Target, an Hpt domain-containing protein from Calditrichota bacterium: MKNDVLNEAELRERLDNDMTLLAELAAIFREDYPPLLAKIGNAIARRDGPALQESAHTLKGAVANFYAPLAVAAAGKLEYSGKISDFSSAGEDYARLQSCIEQVQIALARLLAE

Starting design, a 68-residue minibinder: DEAVEFFKSLSPKEQREVLRALIALYKIARERERELEEQGEKDPELVQAVEEIREEAYSLIQPFLRAR

The two are predicted to dock like this:
Amino acid sequence: MKNDVLNEAELRERLDNDMTLLAELAAIFREDYPPLLAKIGNAIARRDGPALQESAHTLKGAVANFYAPLAVAAAGKLEYSGKISDFSSAGEDYARLQSCIEQVQIALARLLAE
Amino acid sequence: DEAVEFFKSLSPKEQREVLRALIALYKIARERERELEEQGEKDPELVQAVEEIREEAYSLIQPFLRAR
């Protein structure tokens, strides 16, 4: 369950336990994800499939950088919804994505405080 | 992707060094964007160039991290 939010072992291995580097990457993500979430929300509100696909794809890549499979899956679901222009579950999926990202942020904050 | 294949050809040490350089470039460009916004800079070519540098640095960070 905890590794599904963010896999600490894989993240540490990738960065060779360089916690300064992790902090820098986390800071970049903290600045960048809110605009990406806003773009996703706006695309859903406008029912703009291509915009949803593109913005969700970008966020999926960003959360994949932290080995966060639940967040990756949540972004991927919205990316696919955009690809096929199926908005039937988009509101629930967007809320799920926001929750997953909040959990990633909590995990990153705890990891960096250690 | 050609950037991904290049990054995979580097040693782990070299990969981290390139990542640090991309992060530094991103931070410099981001800070310059903030300065231009605070100054009310209206030269569209200058604003665009700084935005492009930041976006390019960020886009290279993402595939680099996945290129293991």

The site lay mostly on the target's helices, where hydrophobic L15, L21, L25 and I28 sat among acidic E13, E24, E31 and D32, along with R14 and the stretch from G61 to N65. Loops supplied D16, D18 and Y67. The starting design could not be placed on the target with confidence. All structures and binding effects here, however plausible, were computed and not measured. Mutations always refer to the binder.

## Round 1

The first variant combined Q15M in helix 2, Y58M in helix 3 and R68Q at the tail. Predicted verdict: an equivalent binder. M15 only grazed the target's R14, M58 grazed its I28 and N65, and Q68 found no lasting partner. The starting design stayed in place.

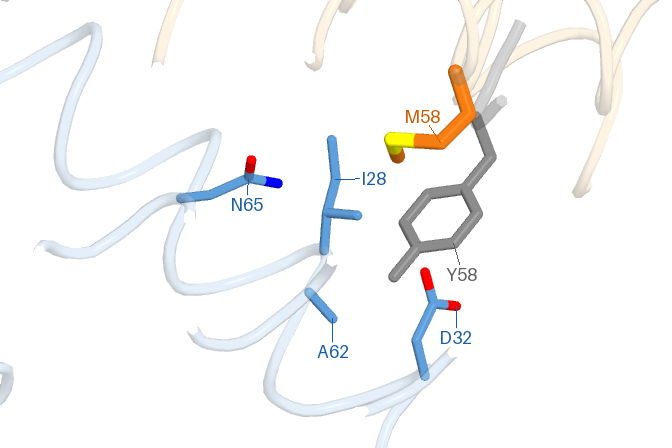
Y58M near the target's I28, D32, A62 and N65, with the old side chain gray, the new one orange and target residues blue. Only one of the repeated predictions is pictured each time, with dashes for its possible hydrogen bonds; the discussion ignores those that don't recur across predictions.

## Round 2

By the model's reckoning, Q15D with R30I, both in helix 2, gave a weaker binder than the starting design. Neither version had a reliable pose, so contacts could not explain the drop. Both mutations made the binder more negative, which may have suited this acidic site poorly.

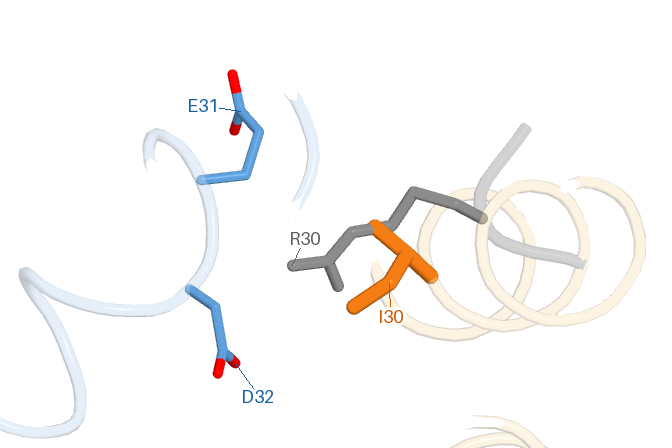
R30I with the target's E31 and D32.

## Round 3

Predicted affinity improved after P12R in helix 2 and Y58M in helix 3. The binder now had a defined pose, in which R12 formed a salt bridge with the target's D16 and a hydrogen bond to its E13 backbone. M58 again only brushed the target's I28 and N65. Those contacts suggested a role for the arginine, though it was never tested alone. This became the best design so far.

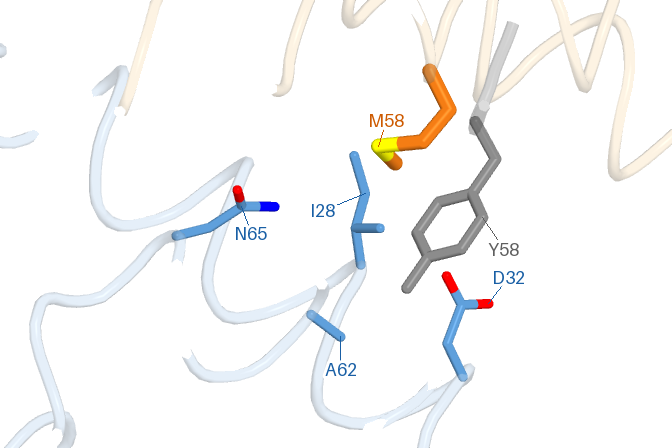
Y58M with the target's I28, D32, A62 and N65.

## Round 4

According to the prediction, R30K with R68K made the binder no better or worse at holding the target. R30, in helix 2, had formed salt bridges with the target's E31 and D32, packed against E31 and hydrogen-bonded to the I28 backbone. K30 kept only the salt bridges, suggesting that charge mattered most here. K68 lost the tail's links to the target's E10 and E13, while binder Q15 and R16 gained contacts. Neither mutation was kept.

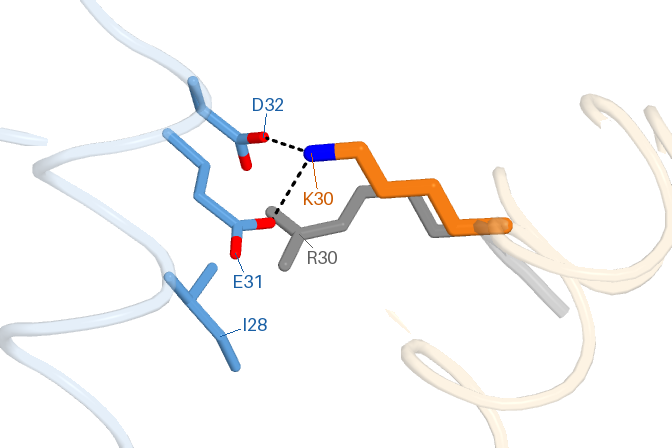
R30K with the target's I28, E31 and D32.

## Round 5

R68K was next tried alone, and the predicted verdict was an equivalent binder. Arginine had paired with both E10 and E13 of the target, whereas lysine paired only with E10. The second salt bridge seemed to be worth little, as is common at a flexible chain end. R68 stayed.

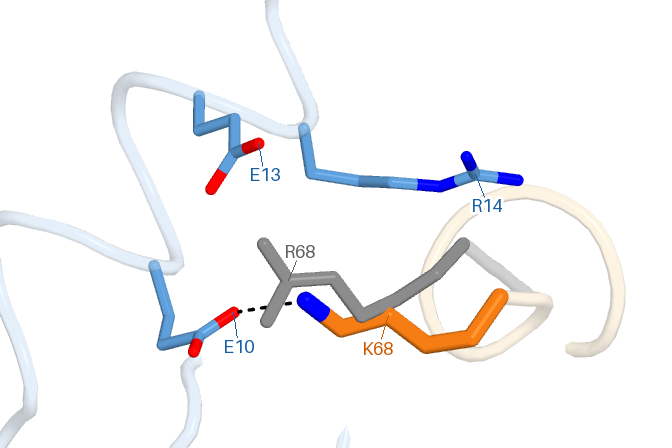
R68K with the target's E10, E13 and R14.

## Round 6

In the model's estimate, the R30E variant was a far weaker binder than the best design so far, and it had no dependable pose. The mutation put a negative charge where arginine had bridged the target's E31 and D32. Since lysine had been tolerated, lost attraction and added repulsion were the likely causes.

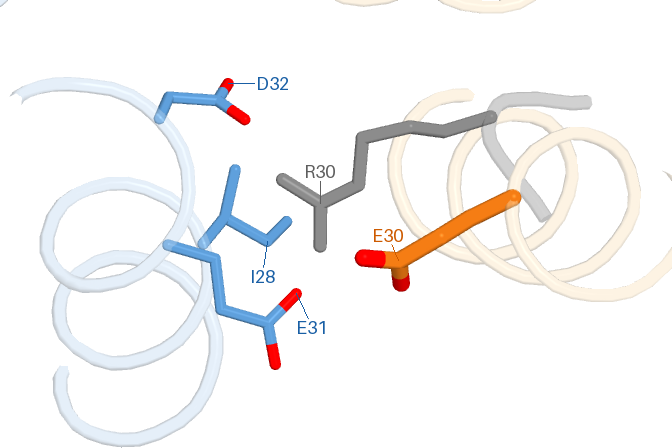
R30E with the target's I28, E31 and D32.

## Round 7

Computed affinity was reduced after M58Q in helix 3. Methionine had made only glancing contact with the target's I28 and N65, yet with glutamine the pose became uncertain. Such light contacts did not explain the loss, though a polar amide may have fitted less well beside I28.

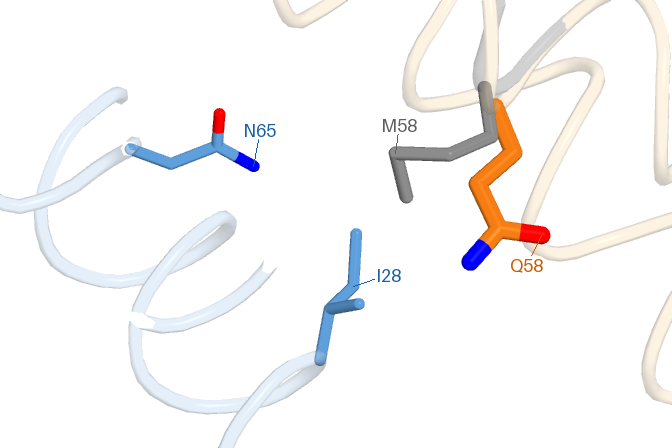
M58Q laid onto the earlier design's pose, with the target's I28 and N65.

## Round 8

Together, I61T, F64D and L65Y in helix 3 were predicted to make the binder much worse at holding the target, with no reliable pose. I61 had grazed the target's L25, while L65 had packed against its L25 and N65. The backbones of binder F64 and L65 had hydrogen-bonded to the target's R14 and Y67, respectively. Replacing three hydrophobic residues with more polar or bulkier ones probably disturbed this arrangement, but the blame could not be divided.

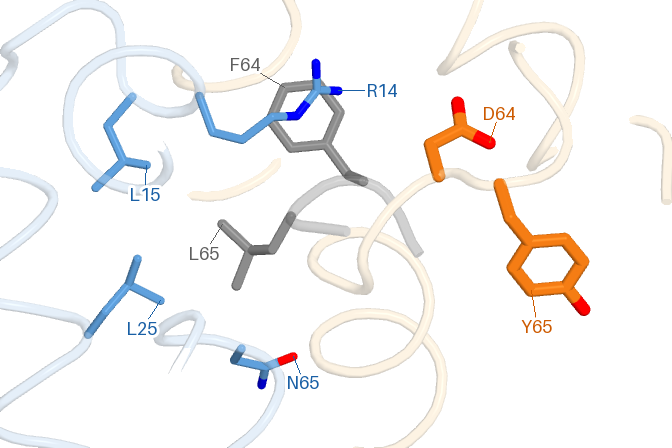
L65Y and F64D laid onto the earlier design's pose, with the target's R14, L15, L25 and N65.

## Round 9

For R30H in helix 2 with Q62K in helix 3, the computed verdict was a greatly impaired binder. It could no longer be placed confidently. Histidine, shorter and mostly uncharged, was a poor candidate to take over the salt bridges to the target's E31 and D32. Q62 had only skimmed the target's G61 and N65, but a lysine there may also have contributed.

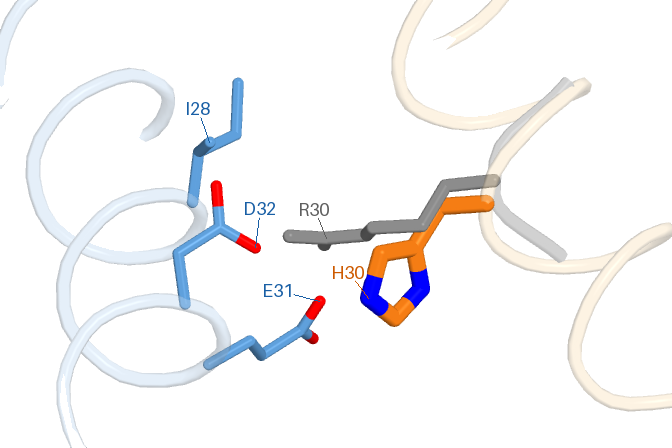
R30H with the target's I28, E31 and D32.

## Round 10

The model judged the variant with L19Y in helix 2 and Q62L in helix 3 far weaker than the best design so far, and found no trustworthy pose. L19 had rested against the target's L21, where a tyrosine may have been too large. Q62L also removed a polar group near the target's G61 and N65, so either mutation could have been responsible.

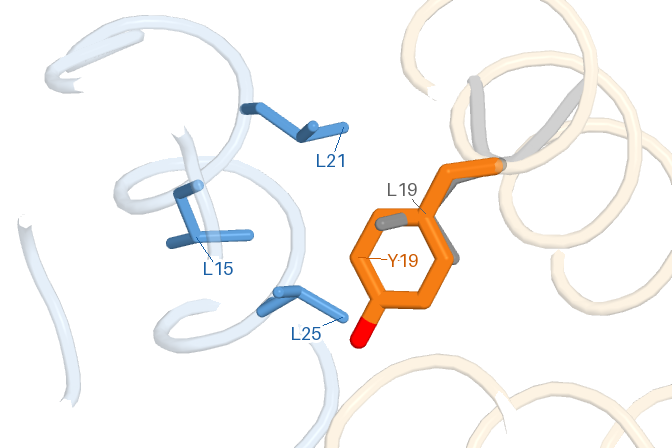
L19Y laid onto the earlier design's pose, with the target's L15, L21 and L25.

## Round 11

After R16K in helix 2, P63A in helix 3 and A67G in the tail, predicted affinity improved greatly. R16 had lain against the target's D16 and D18 but formed a salt bridge only with D16. K16 bridged both and also packed against L21, as binder R20 now did.

A63, like the proline, made no lasting contact, although alanine generally suits a helix better. G67 gave up a backbone hydrogen bond to the target's R14. No mutation could be credited individually, and all three passed into the new best design so far.

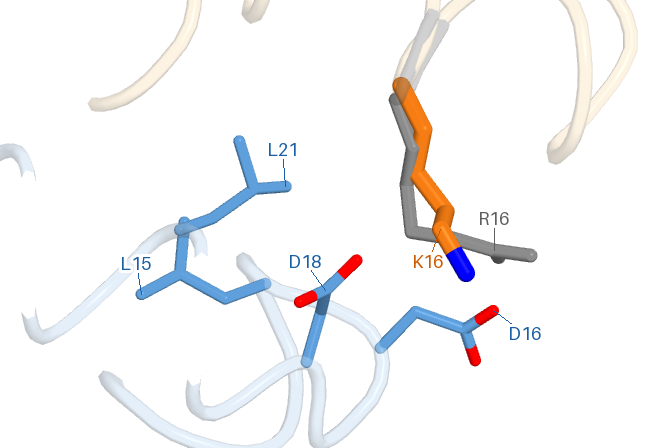
R16K with the target's L15, D16, D18 and L21.

## Round 12

According to the prediction, R34Q in helix 2 with Q62E in helix 3 left the hold on the target about the same. Q34 lost the salt bridge and packing with the target's E31, and E62 skimmed its G61, A62 and N65 much as glutamine had. Binder R66 gained contacts with the target's A64 and N65, so R34 was either dispensable or compensated for. Neither mutation was kept.

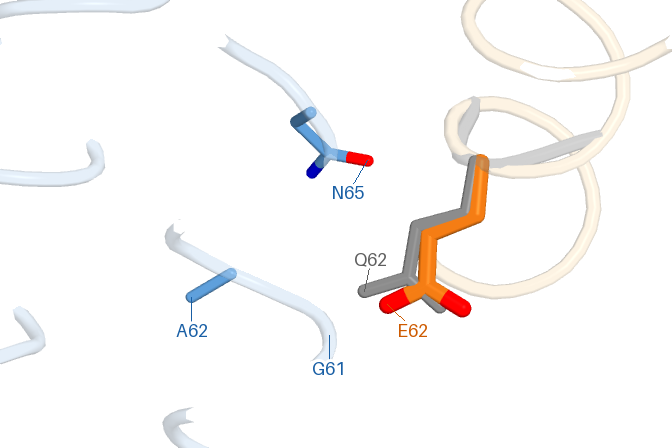
Q62E with the target's G61, A62 and N65.

## Round 13

K16Y in helix 2 came with F64E and L65G in helix 3. Predicted verdict: a severely impaired binder, without a convincing pose. Tyrosine could not replace the salt bridges to the target's D16 and D18. Glutamate replaced the ring that had packed against its R14, and glycine left no side chain to meet its L25 and N65. Any of these losses could have mattered.

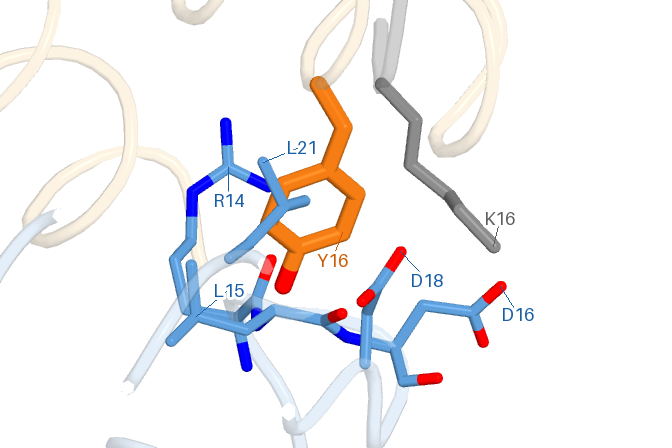
K16Y laid onto the earlier design's pose, with the target's R14, L15, D16, D18 and L21.

## Round 14

By the model's reckoning, R20K in helix 2 gave as good a binder as the best design so far. Lysine still packed against the target's L21 but lost the salt bridges to its D18 and E24. The nonpolar stem and overall positive charge may have been enough here. R20 stayed.

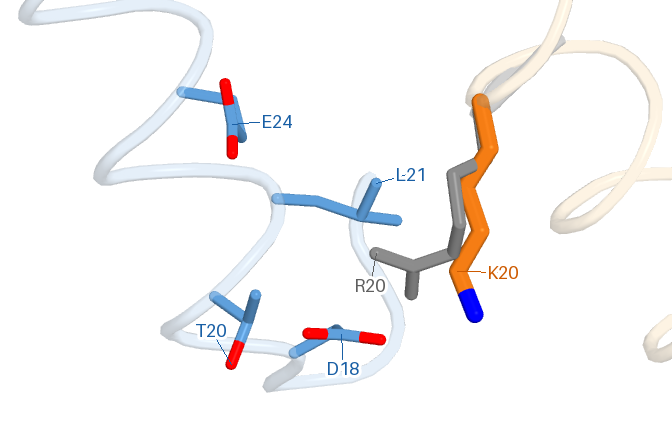
R20K with the target's D18, T20, L21 and E24.

## Round 15

Modelled affinity fell sharply after R12Y, Y26K and R30H, all in helix 2. Y12 hydrogen-bonded to the target's backbone from R14 to D16 but lost the salt bridge with D16. K26 still met the target's I28 and traded a hydrogen bond to D32 for a salt bridge. H30 merely grazed the target's E31, and binder R34 lost its salt bridge to that residue. Weaker charge pairing at both ends of the interface was a plausible cause.

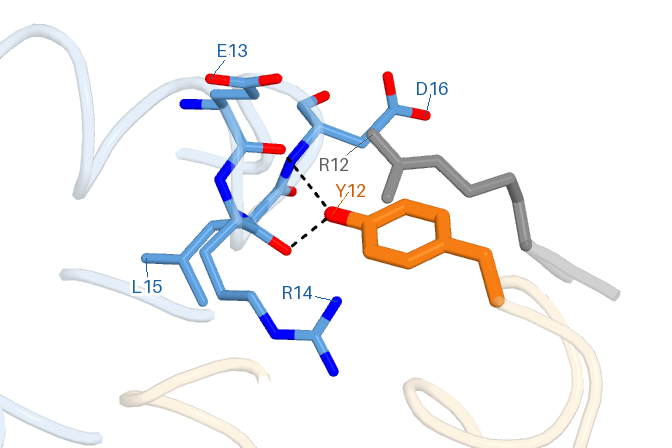
R12Y with the target's E13, R14, L15 and D16.

## Round 16

Y26D alone was predicted to make the binder far worse at holding the target. The tyrosine had done two jobs, packing against the target's I28 and D32 and hydrogen-bonding to D32. Aspartate, short and likely repelled by D32, made no stable contact. The pose shifted, and binder L19 and I23 lost their packing against the target's L21 and L25, respectively, despite new contacts elsewhere.

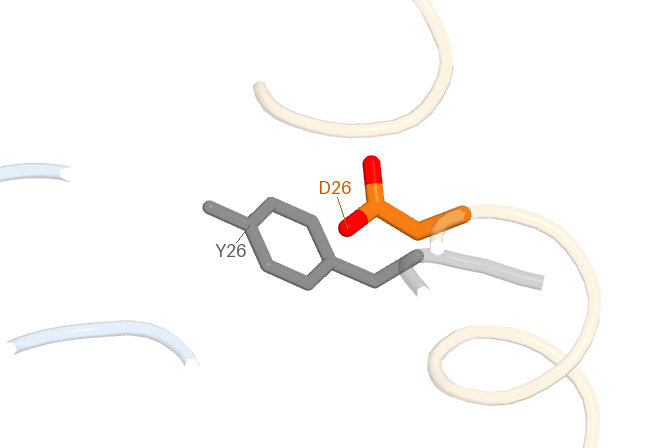
Y26D with the old binder laid onto the new pose and no target residue close enough to be drawn.

## Round 17

For P44E in helix 3, the computed verdict was an equivalent binder. Neither residue made lasting contact with the target, which probably explained why an added negative charge was tolerated here. The mutation was not kept.

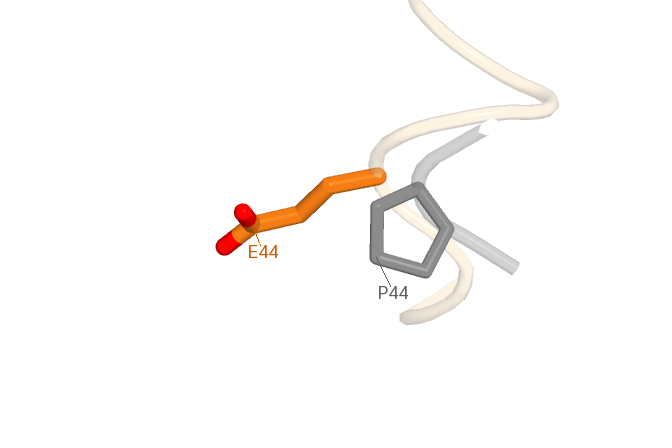
P44E, with no target residue close enough to be drawn.

## Round 18

In the model's estimate, R66L at the end of helix 3 gave a stronger binder than the best design so far. Arginine had no steady partner, whereas leucine packed against the target's A64 and Y67. A compact hydrophobic side chain apparently suited that methyl group and aromatic ring. Binder Q62 also gained a hydrogen bond to the target's G61 backbone. R66L was carried forward.

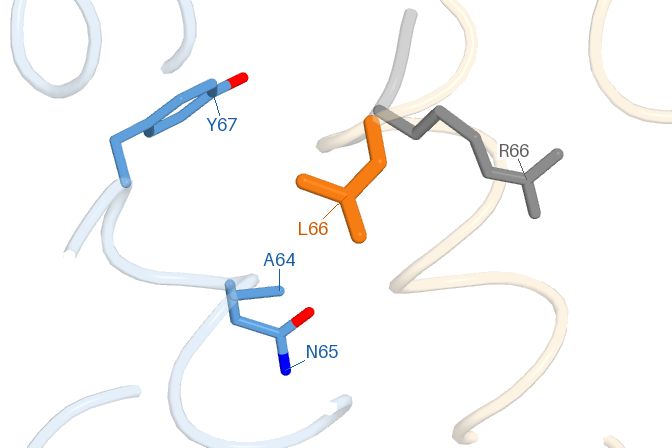
R66L with the target's A64, N65 and Y67.

## Round 19

Predicted affinity was reduced after R68P. The terminal arginine had by now only brushed the target's R14, and proline made no lasting contact, so the contacts left the decline unexplained. Proline may have constrained the tail, or the lost positive charge may have mattered. R68 stayed.

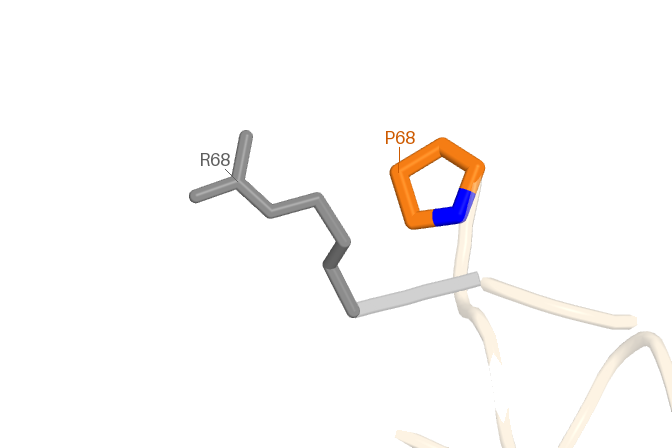
R68P with the old binder laid onto the new pose and no target residue close enough to be drawn.

## What the predictions favor

The best design overall came from round 18 and carried P12R, R16K, Y58M, P63A, R66L and A67G. It had a confidently modelled interface and was predicted to bind far better than the start.

Final design: DEAVEFFKSLSRKEQKEVLRALIALYKIARERERELEEQGEKDPELVQAVEEIREEAMSLIQAFLLGR

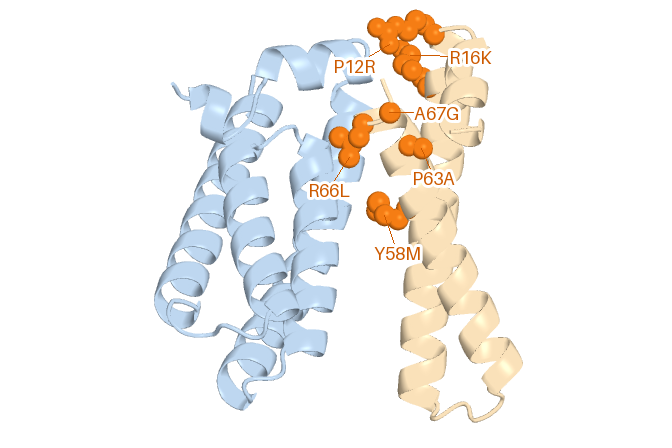
The whole final complex, with the target pale blue, the binder pale orange and side chains that differ from the start as orange spheres.

The predictions favored a helix 2 with a hydrophobic middle and positive charges on either side. Binder L19 and I23 covered the target's L21, L25 and I28, while Y26 combined packing on I28 with a hydrogen bond to D32. Binder R12, K16 and R20 faced the target's D16 and D18, K27 paired with its E24, and R30 bridged its E31 and D32. Lysine appeared to serve as well as arginine at positions 20 and 30.

On helix 3, the predictions favored hydrophobic side chains: F64 against the target's R14, L65 against its L25 and N65, and L66 against its A64 and Y67. Methionine also fared better than glutamine at position 58.

The clearest things to avoid were acidic residues at binder positions 26 and 30, and proline at 68 also lowered predicted binding. Variants with histidine at 30, tyrosine at 19, or replacements for F64 and L65 all fared badly in the model, though always alongside other mutations.